An asparagine on a helix of Prp, a ribosomal processing cysteine protease from the Terrabacteria group, offers its amide to two of the three helices of a designed minibinder. All structures here are predicted, and every change in binding comes from a computer model judging those structures, not from measurement.

Target: MIKVFIKNNSITLKGHANFADYGKDIVCASVSSIIITSVNNMMSIDEDAVKYSDDGNTLIVEIVKEDKLVYRLFDNLKELLTDLSKDYPKNIRIESEE

Starting binder: NLRRYLARYLAINLDVLFDYIDDGDEEERRLIRAVRAAMADYQRAVTKAKEKLEDGDEDDEDAVDKLIRGQKDLQKAVRALIRFILNQ

Computed backbone of the complex, before any changes:
């Protein structure tokens, strides 16, 4: 189970499987591809506007600059994760409070 | 370097998606080719977005539109492959 915590300017994922286990959870691979391409999108606009960290248990994507275009891409990231969670509710849960 | 880390991360995820190539299923092969094509299209969209920013092109809204479209097309292809795999 991947738990996704969505805030206005950050997304935190917990229960993220290690890369060595990706062959056993194809839905986890899809989540990772969404995160990777979304961070790459935001960095293509402004490399300094987004922070990314992954310590193996917790993955955090955070917007650190006010940029209209970067926030459009961040909103799209939220949409993609939400849509995926609706298709695979046993694998992904949105725990957002805002 | 975050860009190099992201490239490695994506390569690992592609390996997971392609683990089913060797069973010879025509539909699986077609879906994998669709993911590869969508990834190539997405990478071209990224290249074009960077060119617009470097050249001082003021059409940054169009660059964002193309990035979103390329990403959504890629995710559509990925989800189709996942759906096929999970329904076996």
């Amino acid at each position: 189970m991947i738990k996704v915590f969505i805030k206005n300017n950050s997304i935190t994922l917990k229960g993220h499987a290690n890369f060595a286990d990706y062959g056993k959870d194809i839905v986890c691979a899809s989540v990772s591809s969404i995160i990777i391409t979304s961070v790459n999108n935001m960095m293509s606009i402004d490399e300094d506007a987004v922070k990314y960290s992954d310590d193996g248990n917790t993955l955090i994507v955070e917007i650190v600059k006010e940029d209209k275009l970067v926030y459009r891409l961040f909103d799209n990231l939220k949409e993609l994760l939400t849509d995926l969670s609706k298709d695979y509710p046993k694998n992904i849960r949105i725990e957002s409070e805002e | 370097n975050l860009r190099r880390y992201l490239a490695r991360y994506l390569a690992i995820n592609l390996d997971v998606l392609f683990d089913y190539i060797d069973d010879g299923d025509e539909e699986e092969r077609r879906l994998i080719r669709a993911v590869r094509a969508a990834m190539a299209d997405y990478q071209r969209a990224v290249t074009k977005a960077k060119e617009k920013l470097e050249d001082g092109d003021e059409d940054d809204e169009d660059a964002v539109d193309k990035l979103i479209r390329g990403q959504k097309d890629l995710q559509k292809a990925v989800r189709a492959l996942i759906r096929f795999i999970l329904n076996q």

Mutations are in the binder, and the residues they touch are the target's. Each variant is built on and compared with the template, the best design so far, which changes only when a variant is favored.

Problem: Binder L6 rests on I36 and V39, V16 on Y22, V64 on I45, L69, R72 and L73, and L67 on N41 and L73. What follows from L6->W, V16->I, V64->D and L67->Y?

Solution: The variant is strongly disfavored by the calculation, and no reliable pose emerges. Two bulky rings and a charge among hydrophobic neighbors are plausible causes.

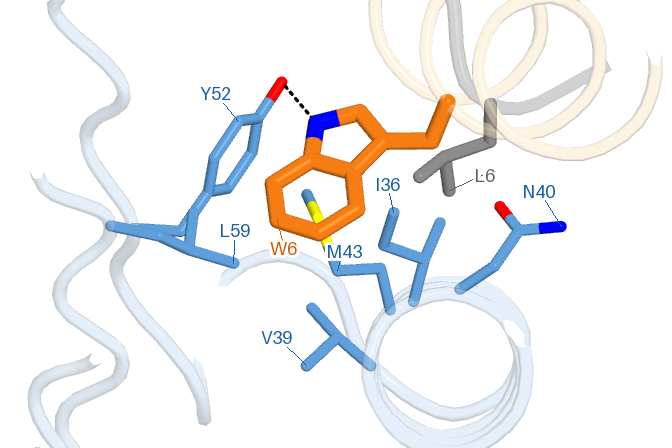
L6->W near target I36, V39 and Y52, with the old side chain gray, the new one orange and target residues blue. The close-ups each come from a single predicted structure, whose polar contacts are dashed; only those that persist from model to model count as bonds in the text.

Problem: On helix 1, binder L2 touches M43 and Y52, I12 touches Y22, and N13 touches S32. How do L2->Y, I12->V and N13->G fare?

Solution: The calculation is about indifferent. None of the new residues holds a steady contact, suggesting that the old ones contribute little here.

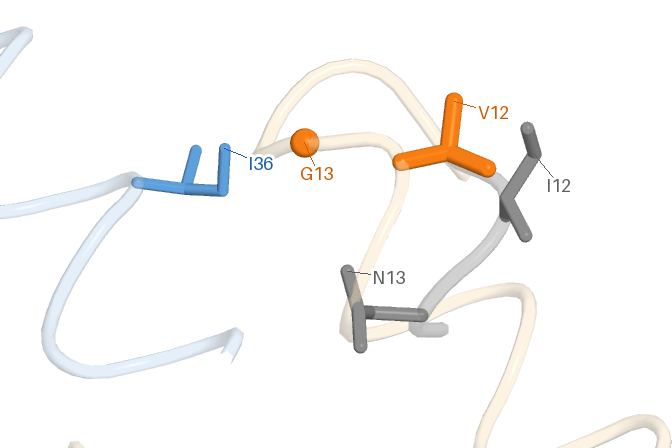
N13->G and I12->V near target I36, with the old binder overlaid on the new pose.

Problem: Binder Y42 lies against T37 and N41 and hydrogen-bonds to N40, N41 and the T37 backbone. K72 pairs with E79, while D19 has no steady partner. What do D19->N, Y42->H and K72->T do?

Solution: They leave the prediction about level. Histidine, also a polar ring, still touches T37 and bonds to N41, which may suffice. The E79 salt bridge disappears.

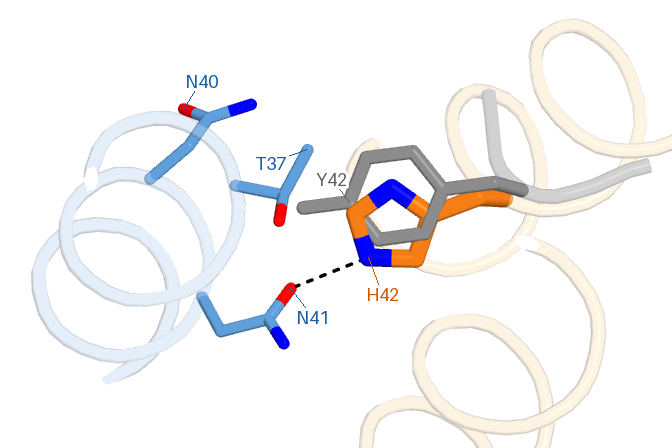
Y42->H beside target T37, N40 and N41.

Problem: Binder Y9 touches F19 and I36 and bonds to D54, V16 touches Y22, and Q71 bonds to T37, S38, N41 and N76. What comes of Y9->Q, V16->D and Q71->D?

Solution: The calculation favors this variant, which becomes the template. Q9 only grazes I36, D16 has no steady partner, and D71 keeps the bonds to T37 and N41. Binder Q75 gains bonds to T37 and the S33 backbone, and R3 meets S44, so the benefit may be indirect.

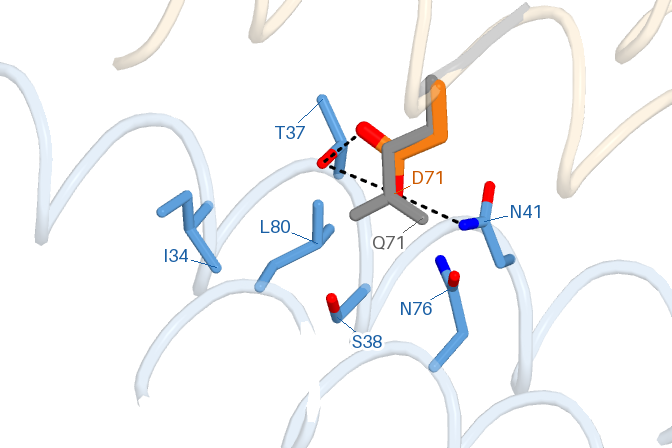
Q71->D among target T37, S38, N41 and N76.

Problem: Binder L2 covers M43 and Y52, while I82 and I85 meet I26, with I82 also on S30. What happens with L2->R, I82->K and I85->K?

Solution: The trio is disfavored by the calculation. K82 still reaches I26, but R2 and K85 lose contact, and binder R3 gives up its bonds to N40 and S44. Charged ends probably suit these greasy patches poorly.

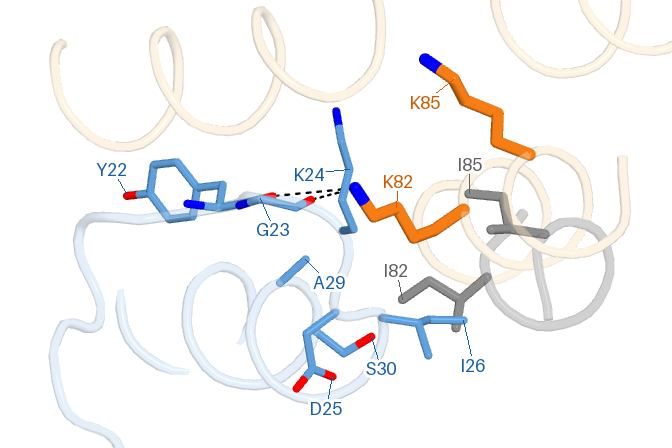
I82->K and I85->K near target I26 and S30.

Problem: Binder Q9 grazes I36, E61 pairs with target R72, and V64 nestles among I45, L69, R72 and L73. How are Q9->M, E61->K and V64->I received?

Solution: The calculation disfavors them. The pose shifts, M9 and K61 find no steady partner, and I64 only brushes L69 and R72. Lysine may be repelled by the arginine, and isoleucine may crowd the space valine fills.

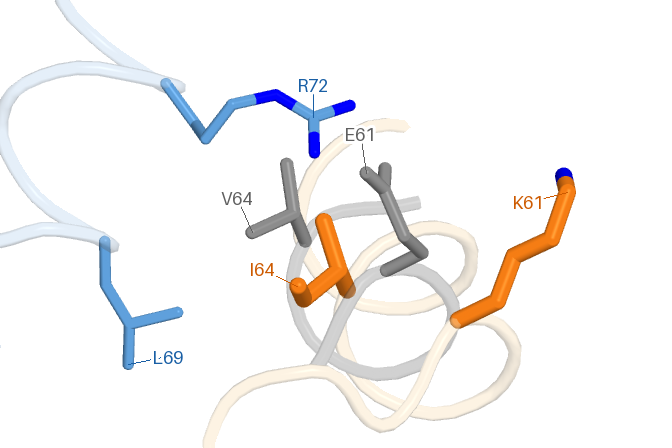
V64->I and E61->K near target L69 and R72, with the old binder overlaid on the new pose.

Problem: Binder L6 touches I36, V39 and Y52, D65 pairs with target R72, I68 touches L73 and N76, and L86 touches I26 and Y88. What about L6->Y, D65->Y, I68->V and L86->M?

Solution: This set is heavily disfavored by the calculation. In a shifted pose both tyrosines lack steady contacts, V68 moves to R72 with a backbone bond to N76, and M86 keeps only I26. Losing the leucine's fit and a salt bridge could explain it.

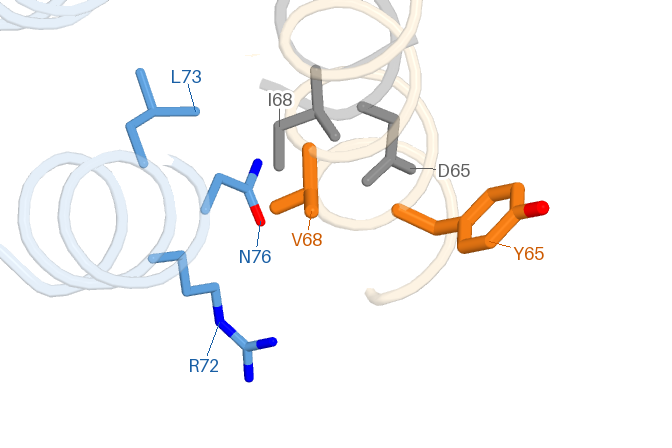
I68->V and D65->Y near target R72, L73 and N76.

Problem: Binder Y42 bonds around N41, while D60, E61 and V64 all touch L69, and E61 pairs with target R72. Where do Y42->R, D60->N, E61->K and V64->M lead?

Solution: The calculation strongly disfavors the result and finds no trustworthy pose. Removing two acids and adding two bases may be costly opposite target K68 and R72.

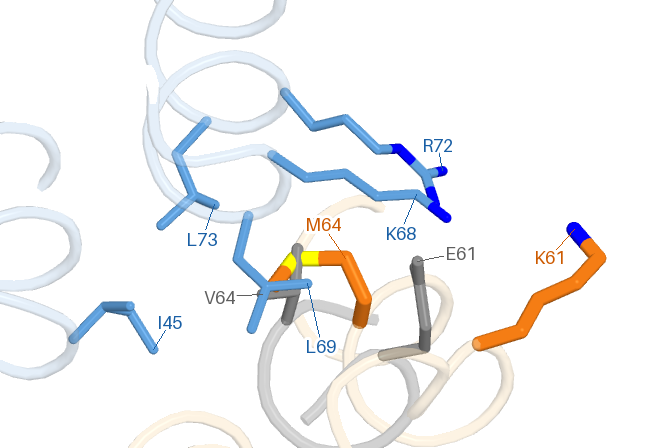
V64->M and E61->K near target K68, L69, R72 and L73.

Problem: Binder R3 bonds to N40 and S44, Y20 touches Y22 and I26, and Y42 bonds to T37, N40 and N41. What is the effect of R3->Q, Y20->R and Y42->W?

Solution: The variant is disfavored by the calculation. The binder shifts, and Q3 and R20 lose contact. W42 bonds to N41 and touches L73 but leaves T37 and N40, perhaps because the larger ring cannot sit as tyrosine does.

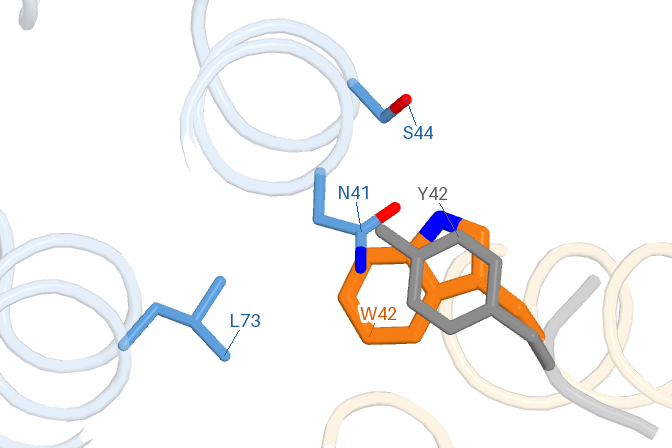
Y42->W near target N41, S44 and L73, with the old binder overlaid on the new pose.

Problem: Binder L2 touches M43 and Y52. R79 and R83 both pair with D87, and R79 also touches L84. How do L2->P, R79->L and R83->D turn out?

Solution: The calculation disfavors the combination. P2 loses contact, L79 skims S30 and Y88, and binder D83 meets I26. Both salt bridges to D87 are gone, a likely cost.

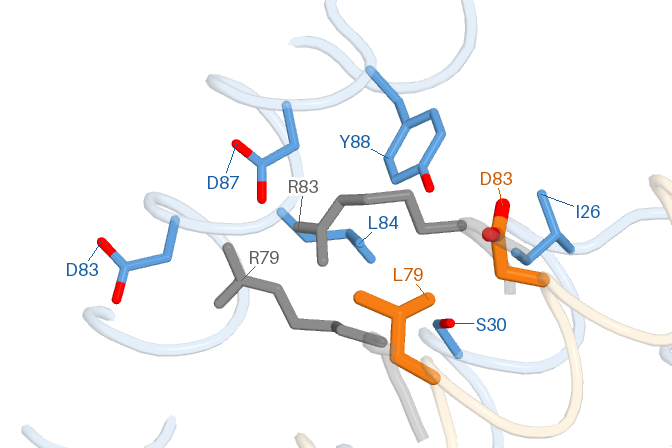
R79->L and R83->D near target I26, S30, D87 and Y88.

Problem: Binder V64 sits against I45, L69, R72 and L73, L67 touches N41 and L73, and V78 has no steady partner. What do V64->D, L67->I and V78->Y bring?

Solution: They are sharply disfavored by the calculation. The pose moves, D64 keeps only L69, and I67 turns to I45 and L69. Y78 gains S33, I34 and a bond to T37, apparently too little to offset a charge on a largely hydrophobic patch.

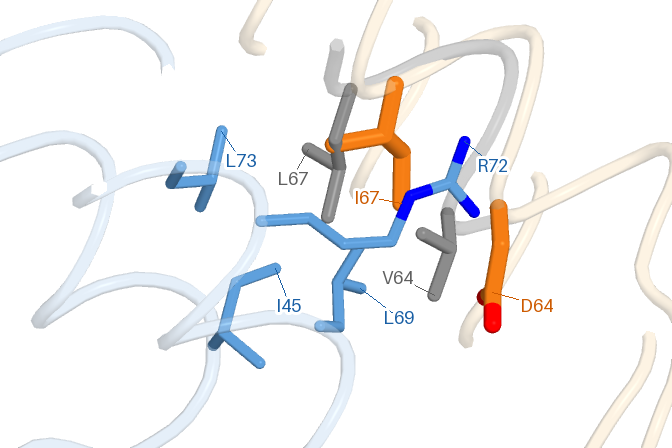
V64->D and L67->I near target I45, L69 and L73, with the old binder overlaid on the new pose.

Problem: Binder R3 bonds to N40 and S44, L17 touches I26 and A29, R79 pairs with D87, and L86 touches I26 and Y88. What results from R3->I, L17->W, R79->N and L86->Y?

Solution: The calculation disfavors this variant by a wide margin. With the binder displaced, I3 touches Y52, W17 loses contact, N79 grazes S30 and L84, and Y86 keeps only I26. Lost polar partners and added bulk near I26 may both matter.

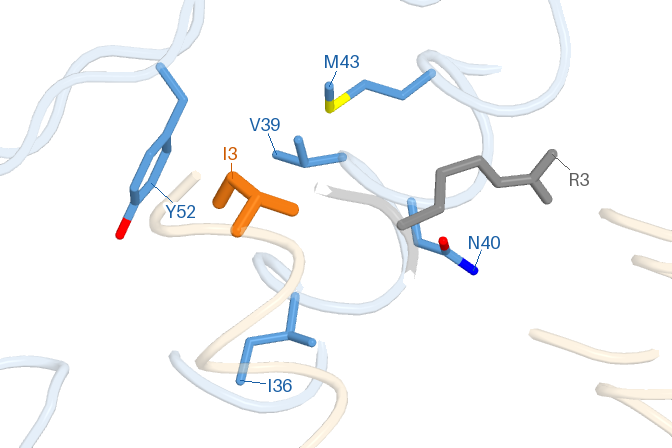
R3->I near target N40, M43 and Y52, with the old binder overlaid on the new pose.

Problem: Binder N13 brushes S32 and I36, D60 touches L69, and D71 bonds to T37 and N41. How does the template respond to N13->T, D60->L and D71->Q?

Solution: The variant is favored by the calculation and becomes the template. T13 settles on A29, L60 grazes L69, and the longer Q71 adds bonds to S38, N76 and the I34 backbone. Any of the three could be responsible.

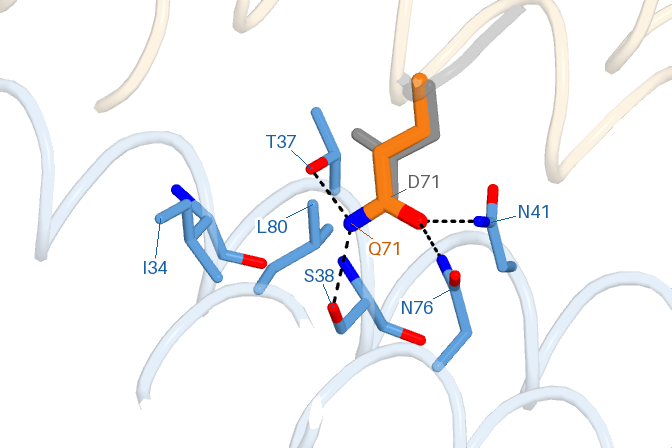
D71->Q among target I34, T37, S38, N41 and N76.

Problem: Binder R4 has no steady partner, Y20 touches I26, and R79 pairs with D87. What follows R4->D, Y20->A and R79->K?

Solution: The calculation disfavors them. D4 remains unpartnered, while K79 keeps the salt bridge and adds L84. A20 no longer reaches I26, making the missing ring a reasonable suspect.

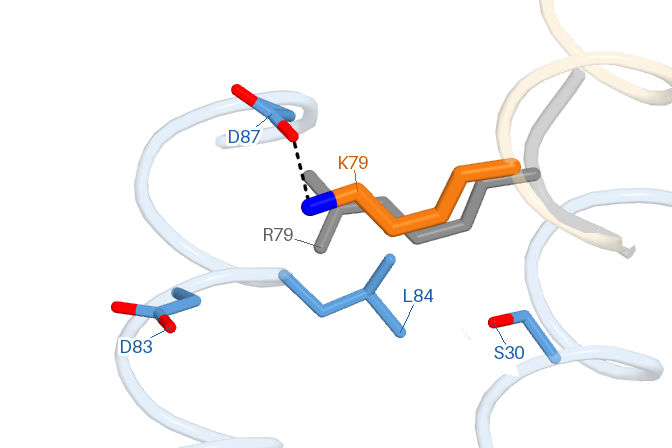
R79->K near target L84 and D87.

Problem: Binder A49 grazes S44, Q71 bonds around T37 and N41, K72 pairs with E79, and R79 with D87. What is the verdict on A49->V, Q71->D, K72->R and R79->K?

Solution: Favored by the calculation, this variant becomes the template. V49 brushes S44 and I45, D71 holds T37 and N41, and K79 touches L84 while pairing with D87. Binder R72 keeps E79 and adds a bond to N76, possibly replacing the one glutamine supplied. Both directions of the swap at 71 occur in favored variants, so neither residue is clearly preferred.

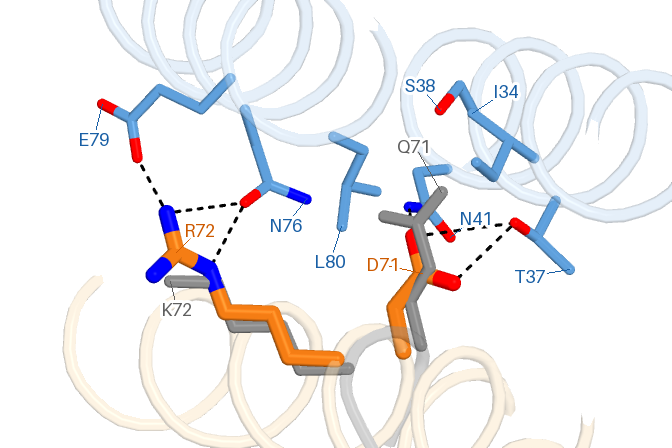
Q71->D and K72->R near target T37, N41, N76 and E79.

Problem: Binder L2 touches M43 and Y52, R3 bonds to N40 and S44, T13 bonds to Y22 and touches A29, and M39 has no steady partner. What do L2->P, R3->N, T13->V and M39->L change?

Solution: The calculation has no clear preference, so the template stays. P2 touches M43 and E47, N3 preserves both hydrogen bonds, V13 rests on A29 and S32, and L39 remains unpartnered. Similar contacts probably explain the tie.

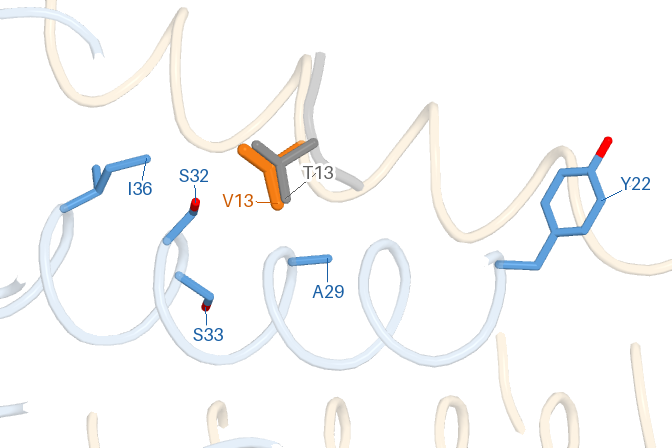
T13->V near target Y22, A29 and S32.

The best design is that last template, strongly favored over the start by the calculation and with a confidently predicted interface. It carries Y9->Q, N13->T, V16->D, A49->V, D60->L, Q71->D, K72->R and R79->K.

Final binder: NLRRYLARQLAITLDDLFDYIDDGDEEERRLIRAVRAAMADYQRAVTKVKEKLEDGDEDLEDAVDKLIRGDRDLQKAVKALIRFILNQ

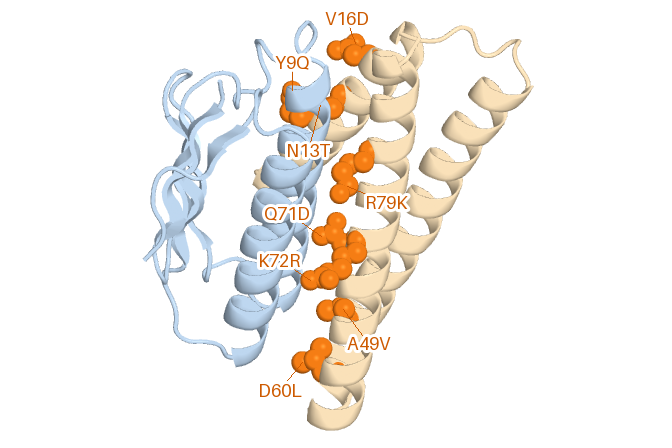
The final complex, with the target pale blue, the binder pale orange and side chains changed from the start as orange spheres.

Because mutations come in groups, the lessons for single positions are inferences. The predictions favor hydrogen-bonding side chains around target T37, N40, N41 and S44: tyrosine or histidine at binder 42, aspartate or glutamine at 71, and arginine or asparagine at 3. They favor leucine at binder 6 against I36 and V39, valine at 64 against L69 and L73, and hydrophobic cover for I26 from 17, 20, 82, 85 and 86. Binder acids at 61 and 65 suit target K68 and R72, while bases at 72 and 79 suit target E79 and D87. Binder positions 2 and 13 appear more tolerant. The predictions argue against large rings at 6 and 17, charge at 64, 82 or 85, lysine at 61, and giving up the positive charge opposite D87.